# Binder Design for a HEPN Domain-Containing Protein

The target is a HEPN domain-containing protein.

Target sequence: MNWKDCEAEKLIKQASRARERVPVSLSIAERFLHSAQKNLEIEEYEMVQLAAYNSAFHSARALLFSKGYTERSHSCLGIALNHLYKEEFDLLKLINIFDKMRVSSHNVQYGGTFVTFEEASFSISFAEEMHHTASEILQSY

Starting binder: GLRELDRGLKPLFNKELDAFAAVMDRRDRSGGEDDEEAQEEVSELMAIAIAIQQRRVAVRRAIAAQ

Folding the sequences together gives this model.
Amino acid sequence: MNWKDCEAEKLIKQASRARERVPVSLSIAERFLHSAQKNLEIEEYEMVQLAAYNSAFHSARALLFSKGYTERSHSCLGIALNHLYKEEFDLLKLINIFDKMRVSSHNVQYGGTFVTFEEASFSISFAEEMHHTASEILQSY
Amino acid sequence: GLRELDRGLKPLFNKELDAFAAVMDRRDRSGGEDDEEAQEEVSELMAIAIAIQQRRVAVRRAIAAQ
Repeated sequence: MNWKDCEAEKLIKQASRARERVPVSLSIAERFLHSAQKNLEIEEYEMVQLAAYNSAFHSARALLFSKGYTERSHSCLGIALNHLYKEEFDLLKLINIFDKMRVSSHNVQYGGTFVTFEEASFSISFAEEMHHTASEILQSY
Repeated sequence: GLRELDRGLKPLFNKELDAFAAVMDRRDRSGGEDDEEAQEEVSELMAIAIAIQQRRVAVRRAIAAQ
């Protein structure tokens, strides 16, 4: 599936008010990151990974909203960011990991996969960098 | 200064992410989670990435406190 397929299937679409959602999306990302950190403290590692993934997702959404688009598919979100942010090489590295985390999060939620302390901690580290990178890009406007 | 330290750590973090992605791709091709050698490699890469990012977060907090 590519960018044109995502648009043709309406899994990514232009929305005139998408840009208005940028600040709230970044705020939601911060809230999930805080939740991930709290769950790490109580050794709920599966909940850590799910919360960290959701934090990264909302950081990624903010970047999409800034370009005037909304998503209906998490996989199309990554495809869209690769298309819309071609020259943001640090971001694109993070988007590749985000796609792996999307699959992993699905397996934890529905496949019964367990998460180690190291995996939980890594997911927090990733979500922190995703949020920071998104915030820096969005500040330049 | 503190901003230069964070910038200097970014390539190290990115290197670990690139290596992590490569091992994950290799693991997916060769048998998934049952590849014990790949699993150990992933664990080492995660530990290094965590350590780098924790240092970067500490630096960023110090910048914000200035």

All structures and binding effects described here are computed predictions, not measurements.

## Helix 2 and the target's Glu118 to His132 stretch

Problem 1. Binder Ile50, in helix 2, rests against target Glu118, Ser121 and Phe122. How does Ile50Thr alter the interaction?

Solution. The predicted interaction is enhanced, and Thr50 is kept. It still touches target Ser121 and hydrogen-bonds to the Phe122 backbone, while binder Ser43 loses its hydrogen bond to target Glu118. A small side chain with a hydroxyl probably suits this partly polar spot.

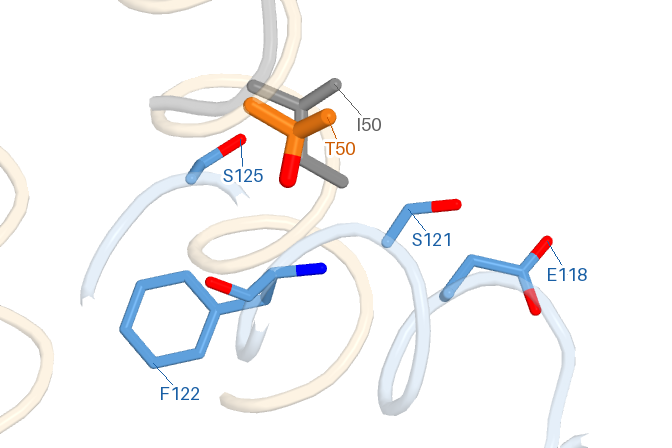
Ile50Thr, with the old side chain gray, the new one orange, and target Glu118, Ser121, Phe122 and Ser125 blue. Here and below, any dashes link polar atoms that lie close in one sampled model; the description keeps to bonds found in a majority of the models.

Problem 2. Binder Arg56, in helix 2, forms a salt bridge with target Glu129. Does Arg56Met improve binding?

Solution. Yes, predicted binding rises sharply, and Met56 is kept. It only grazes Glu129, but binder Gln53 now lies against that glutamate and hydrogen-bonds to target Ser125, while binder Lys10 settles against target Asp90. Removing the arginine may let its neighbours fit better.

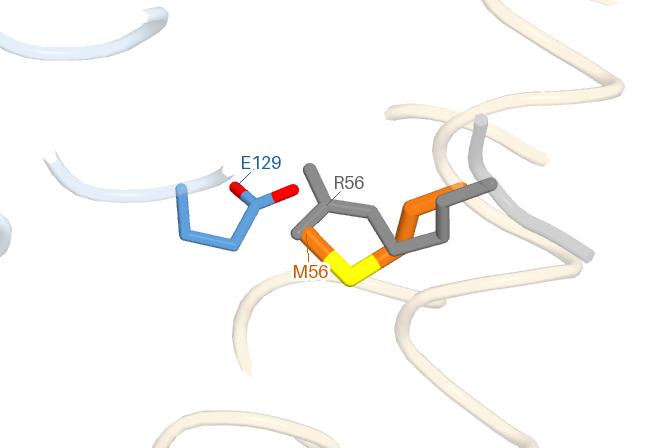
Arg56Met beside target Glu129.

Problem 3. Binder Phe20, in helix 1, contacts target Ile97 and Phe122. Binder Arg60, in helix 2, forms a salt bridge with target Glu129 and touches His132. Where does Phe20Met/Arg60Val stand against the best design so far?

Solution. Behind it in predicted binding, so both mutations are dropped. Met20 keeps only the Phe122 contact and Val60 has no stable partner, although binder Leu17 gains target Lys93 and Leu94. Either mutation could be responsible.

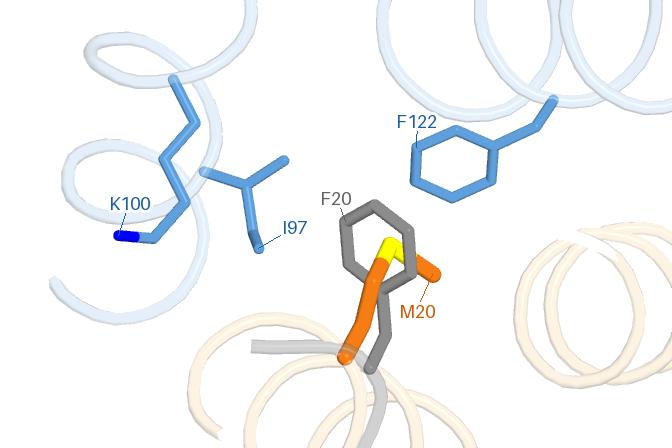
Phe20Met with target Ile97, Lys100 and Phe122.

Problem 4. Binder Ala49, in helix 2, sits against target Phe122. Is Ala49Arg a gain, a loss or neutral?

Solution. A large predicted loss, so Ala49 stays. The complex cannot be modelled reliably, leaving its contacts unknown. A long, charged side chain probably cannot fit where a methyl group meets the aromatic ring.

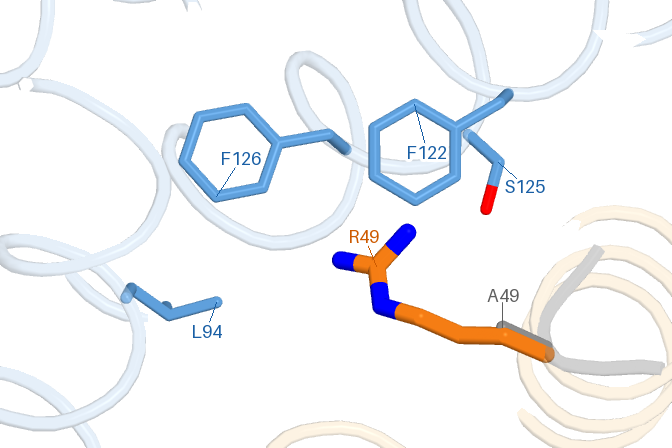
Ala49Arg with target Leu94, Phe122, Ser125 and Phe126.

## The target's acidic patches

Problem 5. Binder Asn14, in helix 1, hydrogen-bonds to target Asp90 and touches Lys93. Does Asn14Asp favour or disfavour complex formation?

Solution. Formation is strongly disfavoured in the prediction, so Asn14 stays. Asp14 still touches Lys93 but puts a negative charge near Asp90. The binder shifts, and its Asp18 no longer rests against target Lys93. Trading a hydrogen bond for repulsion may contribute in this design.

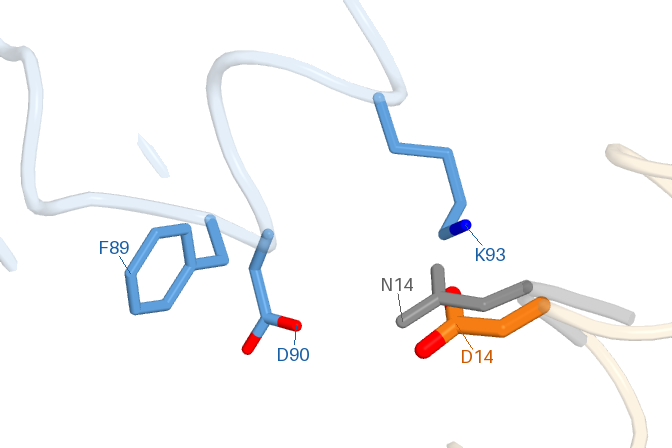
Asn14Asp with target Phe89, Asp90 and Lys93.

Problem 6. Binder Met46, in helix 2, lies against target Glu119 and Phe122. Does Met46Glu strengthen, weaken or preserve binding?

Solution. It roughly preserves predicted binding and is not adopted. Glu46 keeps both contacts and adds target Glu118, but repulsion from Glu119 may cancel the benefit.

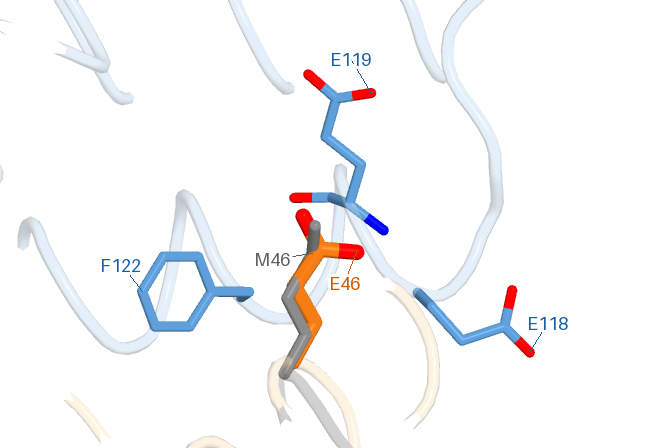
Met46Glu with target Glu118, Glu119 and Phe122.

Problem 7. Binder Met46 touches target Glu119 and Phe122, while binder Arg60 engages target Glu129 and His132. How does Met46Ile/Arg60Phe alter the interaction?

Solution. The predicted interaction is greatly diminished, and the pair is dropped. No dependable bound arrangement emerges. Branched isoleucine may fit poorly, and phenylalanine cannot form a salt bridge, but this trial cannot separate the effects.

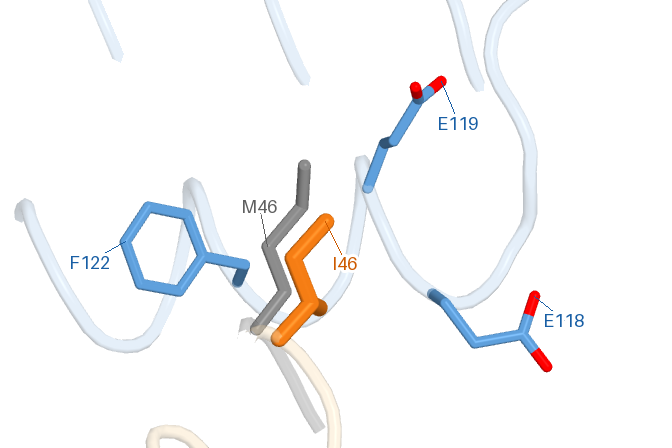
Met46Ile with target Glu118, Glu119 and Phe122.

## Around target Ser125, Glu129 and His132

Problem 8. Binder Arg60 pairs with target Glu129 and leans on His132. Does Arg60Asn improve binding?

Solution. No, predicted binding is worse, so Arg60 stays. Asn60 only brushes His132, and binder Asp18 stops resting against target Lys93. The shorter, neutral amide cannot replace the salt bridge, which likely explains the loss.

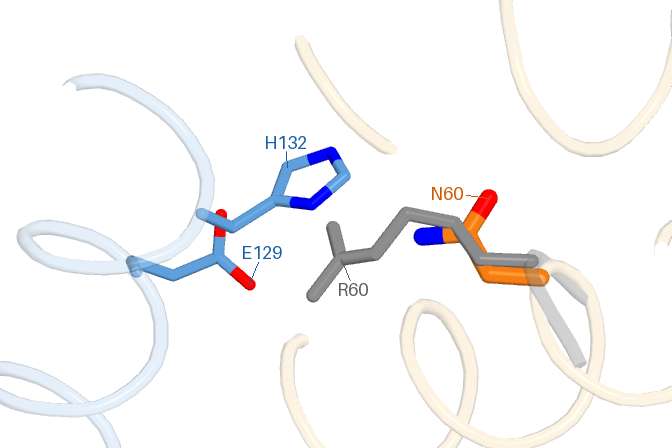
Arg60Asn with target Glu129 and His132.

Problem 9. Binder Gln53, in helix 2, hydrogen-bonds to target Ser125, Glu128 and Glu129. Where does Gln53Asn stand against the best design so far?

Solution. Behind it in modelled binding, so it is dropped. Asn53 holds only Ser125. Binder Val57 gains contact with target Glu128, while binder Asp18 loses its packing against target Lys93. One carbon shorter, asparagine seems unable to reach the glutamates.

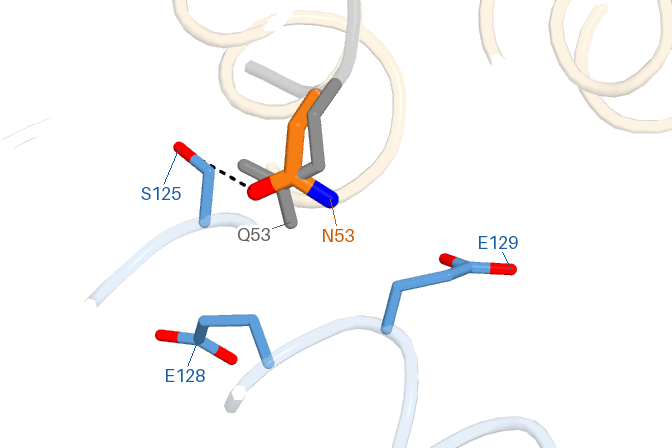
Gln53Asn with target Ser125, Glu128 and Glu129.

Problem 10. Binder Arg60 reaches target Glu129 and His132. Is Arg60Ser a gain, a loss or neutral?

Solution. A predicted loss, and Arg60 stays. Ser60 makes no lasting target contact. As with asparagine, the result suggests that this position needs length and positive charge.

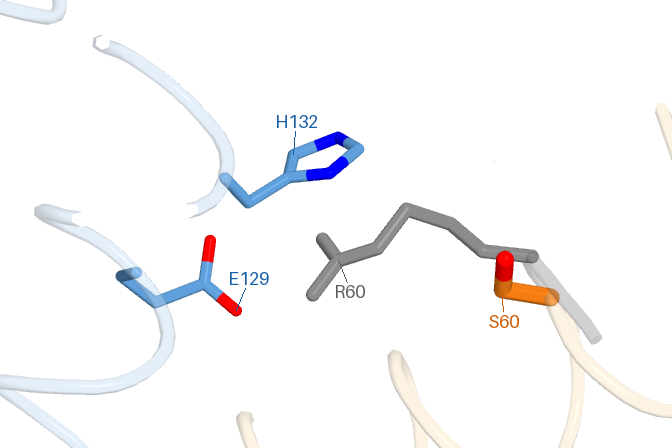
Arg60Ser with target Glu129 and His132.

Problem 11. In helix 2, binder Ser43 grazes target Glu118, and binder Gln53 hydrogen-bonds to target Ser125, Glu128 and Glu129. Does Ser43Arg/Gln53His strengthen, weaken or preserve binding?

Solution. It strengthens predicted binding, and both mutations are kept. Arg43 lies against target Thr116 and Glu119. His53 contacts all of glutamine's partners and hydrogen-bonds to Glu129. Arginine's reach toward an acidic patch and histidine's broad ring could each help, but neither is tested alone.

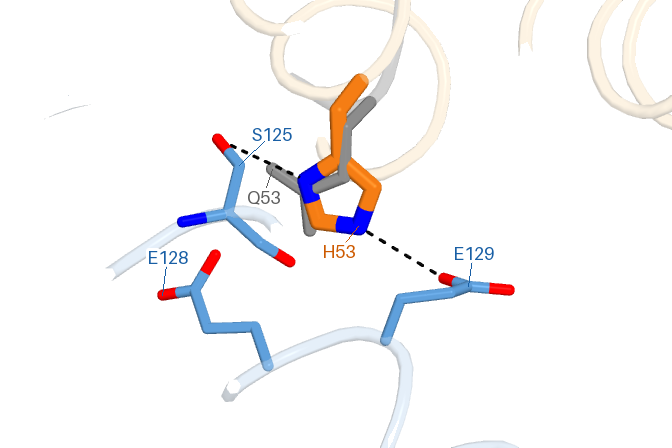
Gln53His with target Ser125, Glu128 and Glu129.

Problem 12. Binder His53 spans target Ser125, Glu128 and Glu129. Does His53Ser favour or disfavour complex formation?

Solution. Formation is predicted to be disfavoured, so His53 stays. Ser53 touches only Ser125. Like asparagine, it is probably too short for the glutamates.

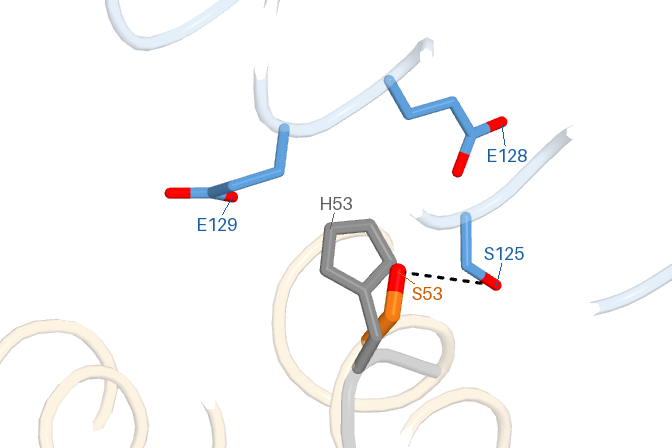
His53Ser with target Ser125, Glu128 and Glu129.

## Helix 1 and the interface margins

Problem 13. Binder Asn14 hydrogen-bonds to target Asp90 and touches Lys93, while binder Val42, in helix 2, has no stable target contact. How does Asn14Asp/Val42Ile alter the interaction?

Solution. The predicted interaction is essentially unaltered, and neither mutation is kept. Asp14 again touches Lys93 and sits near like-charged Asp90, while Ile42 finds no partner. The contacts do not explain the contrast with trial 5. Ile42, or the Arg43 and His53 now in the binder, might compensate.

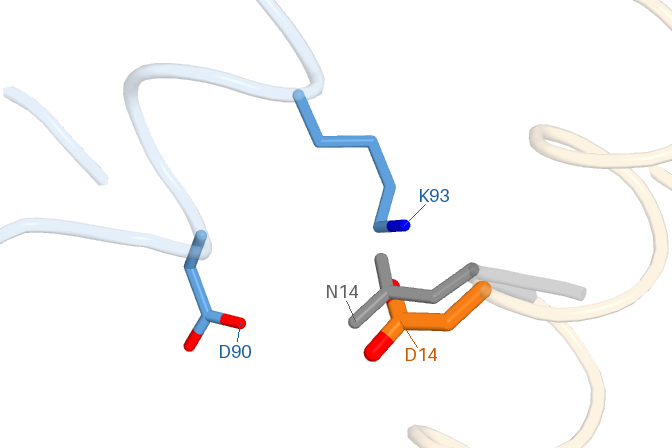
Asn14Asp with target Asp90 and Lys93.

Problem 14. Binder Leu5, early in helix 1, makes no lasting target contact. Does Leu5Ile improve binding?

Solution. No, predicted binding stays about the same, and Leu5 remains. Ile5 is also away from the target, which probably explains the lack of effect.

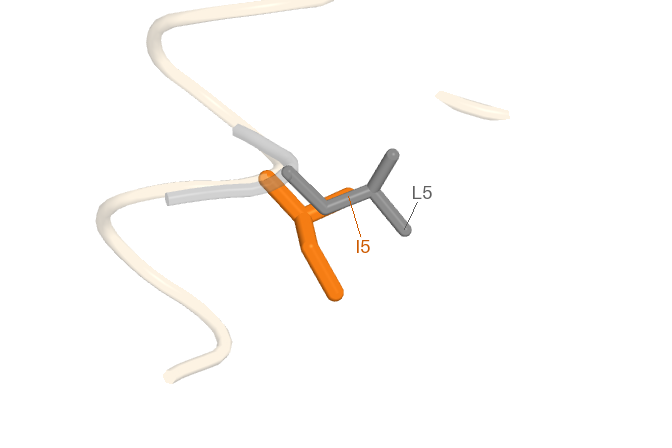
Leu5Ile, with no target residue close enough to draw.

Problem 15. Binder Phe20 rests on target Ile97 and Phe122. Where does Phe20Leu stand against the best design so far?

Solution. Ahead in predicted binding, and Leu20 is kept. It retains both contacts. Binder loop residue Glu33 gains hydrogen bonds to target Ser104 and Asn107, and binder Arg43 forms a salt bridge with target Glu119. The smaller hydrophobic side chain may let the binder settle closer.

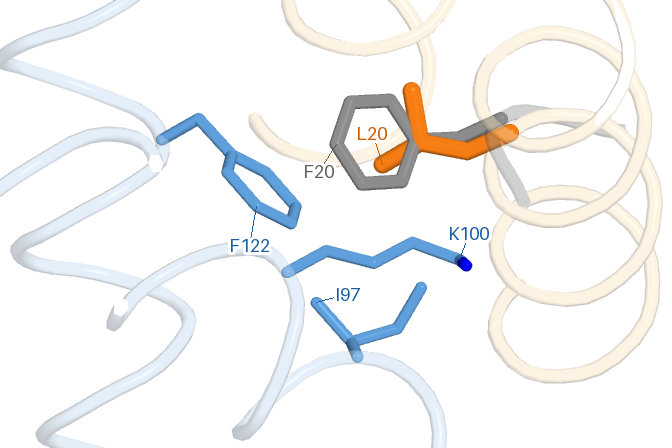
Phe20Leu with target Ile97, Lys100 and Phe122.

Problem 16. With Leu20 in place, binder Leu5 still lacks a target partner. Is Leu5Ile a gain, a loss or neutral here?

Solution. Neutral in the prediction, so Leu5 stays. Ile5 again makes no stable contact, consistent with a position outside the interface.

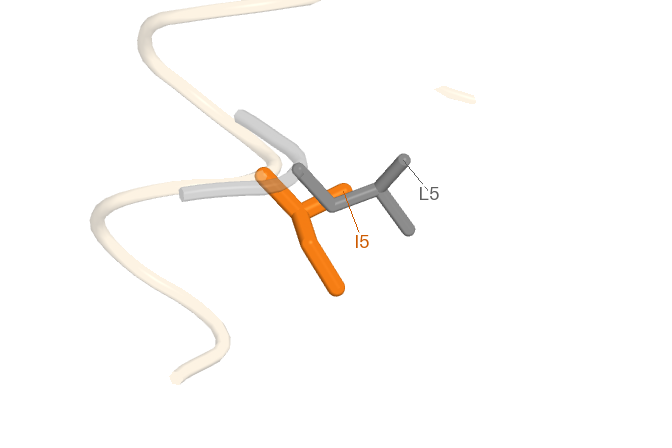
Leu5Ile, with no target residue within drawing range.

Problem 17. Binder Val57, in helix 2, lightly brushes target Glu128. Does Val57Gln strengthen, weaken or preserve binding?

Solution. It roughly preserves computed binding and is not adopted. Gln57 also only skims Glu128, suggesting a marginal position. Binder Leu17 loses contact with target Lys93 and Ile97 at no evident cost.

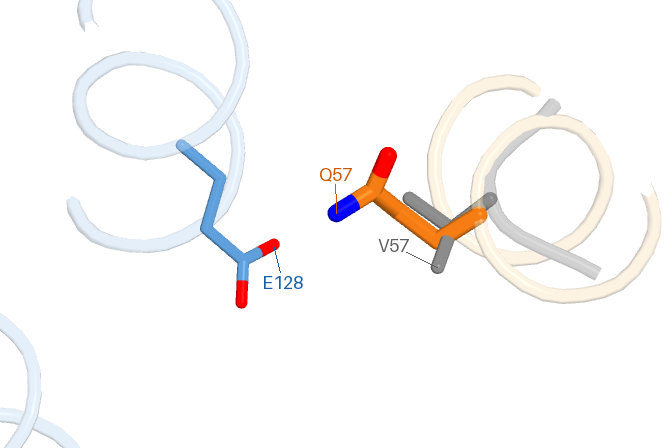
Val57Gln beside target Glu128.

Problem 18. Binder Ala47, in helix 2, just reaches target Glu118. Does Ala47Lys favour or disfavour complex formation?

Solution. Neither, by the prediction, so Ala47 stays. Lys47 lies against Glu118 without forming a salt bridge, which may be why it adds little.

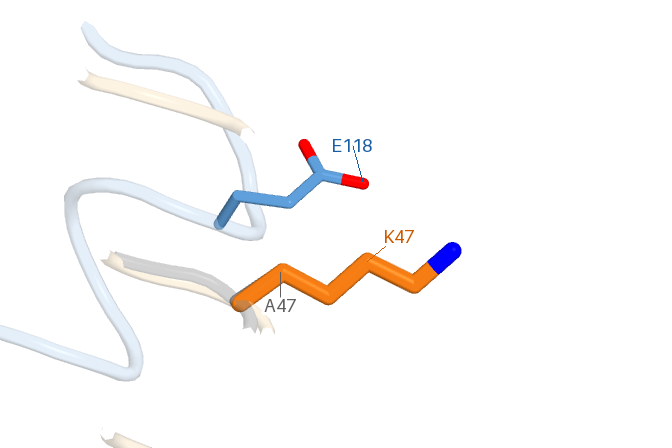
Ala47Lys beside target Glu118.

## The whole interface

The best design overall carries Phe20Leu/Ser43Arg/Ile50Thr/Gln53His/Arg56Met and is predicted to bind far better than the start.

Final binder: GLRELDRGLKPLFNKELDALAAVMDRRDRSGGEDDEEAQEEVRELMAIATAIHQRMVAVRRAIAAQ

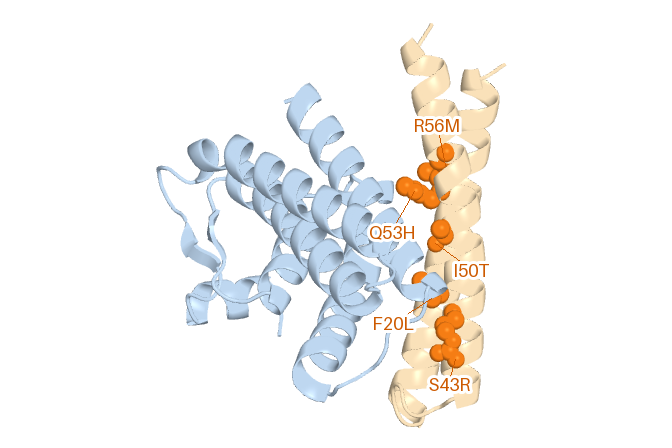
The final complex, with the target pale blue, the binder pale orange and side chains that differ from the start as orange spheres.

The predictions favour a hydrophobic centre, with binder Leu17, Leu20, Met46 and Ala49 around target Phe122 and a small, polar Thr50 bonding to its backbone. Position 20 prefers leucine to phenylalanine, while position 46 tolerates glutamate.

Around that centre, they favour complementary polar groups. Binder Lys10 and Asn14 meet target Asp90, and binder Asp18 and Asp25 pair with target Lys93 and Lys100. Binder Glu33 reaches target Ser104 and Asn107, and binder Arg43 pairs with target Glu119. Near target Glu129, the binder does best with a long, positive Arg60, a far-reaching hydrogen bonder such as His53, and methionine rather than arginine at 56.

The predictions argue against a bulky, charged residue at binder position 49 and short side chains at 53 or 60. Aspartate at 14 is a risk, very costly in one setting though tolerated in another.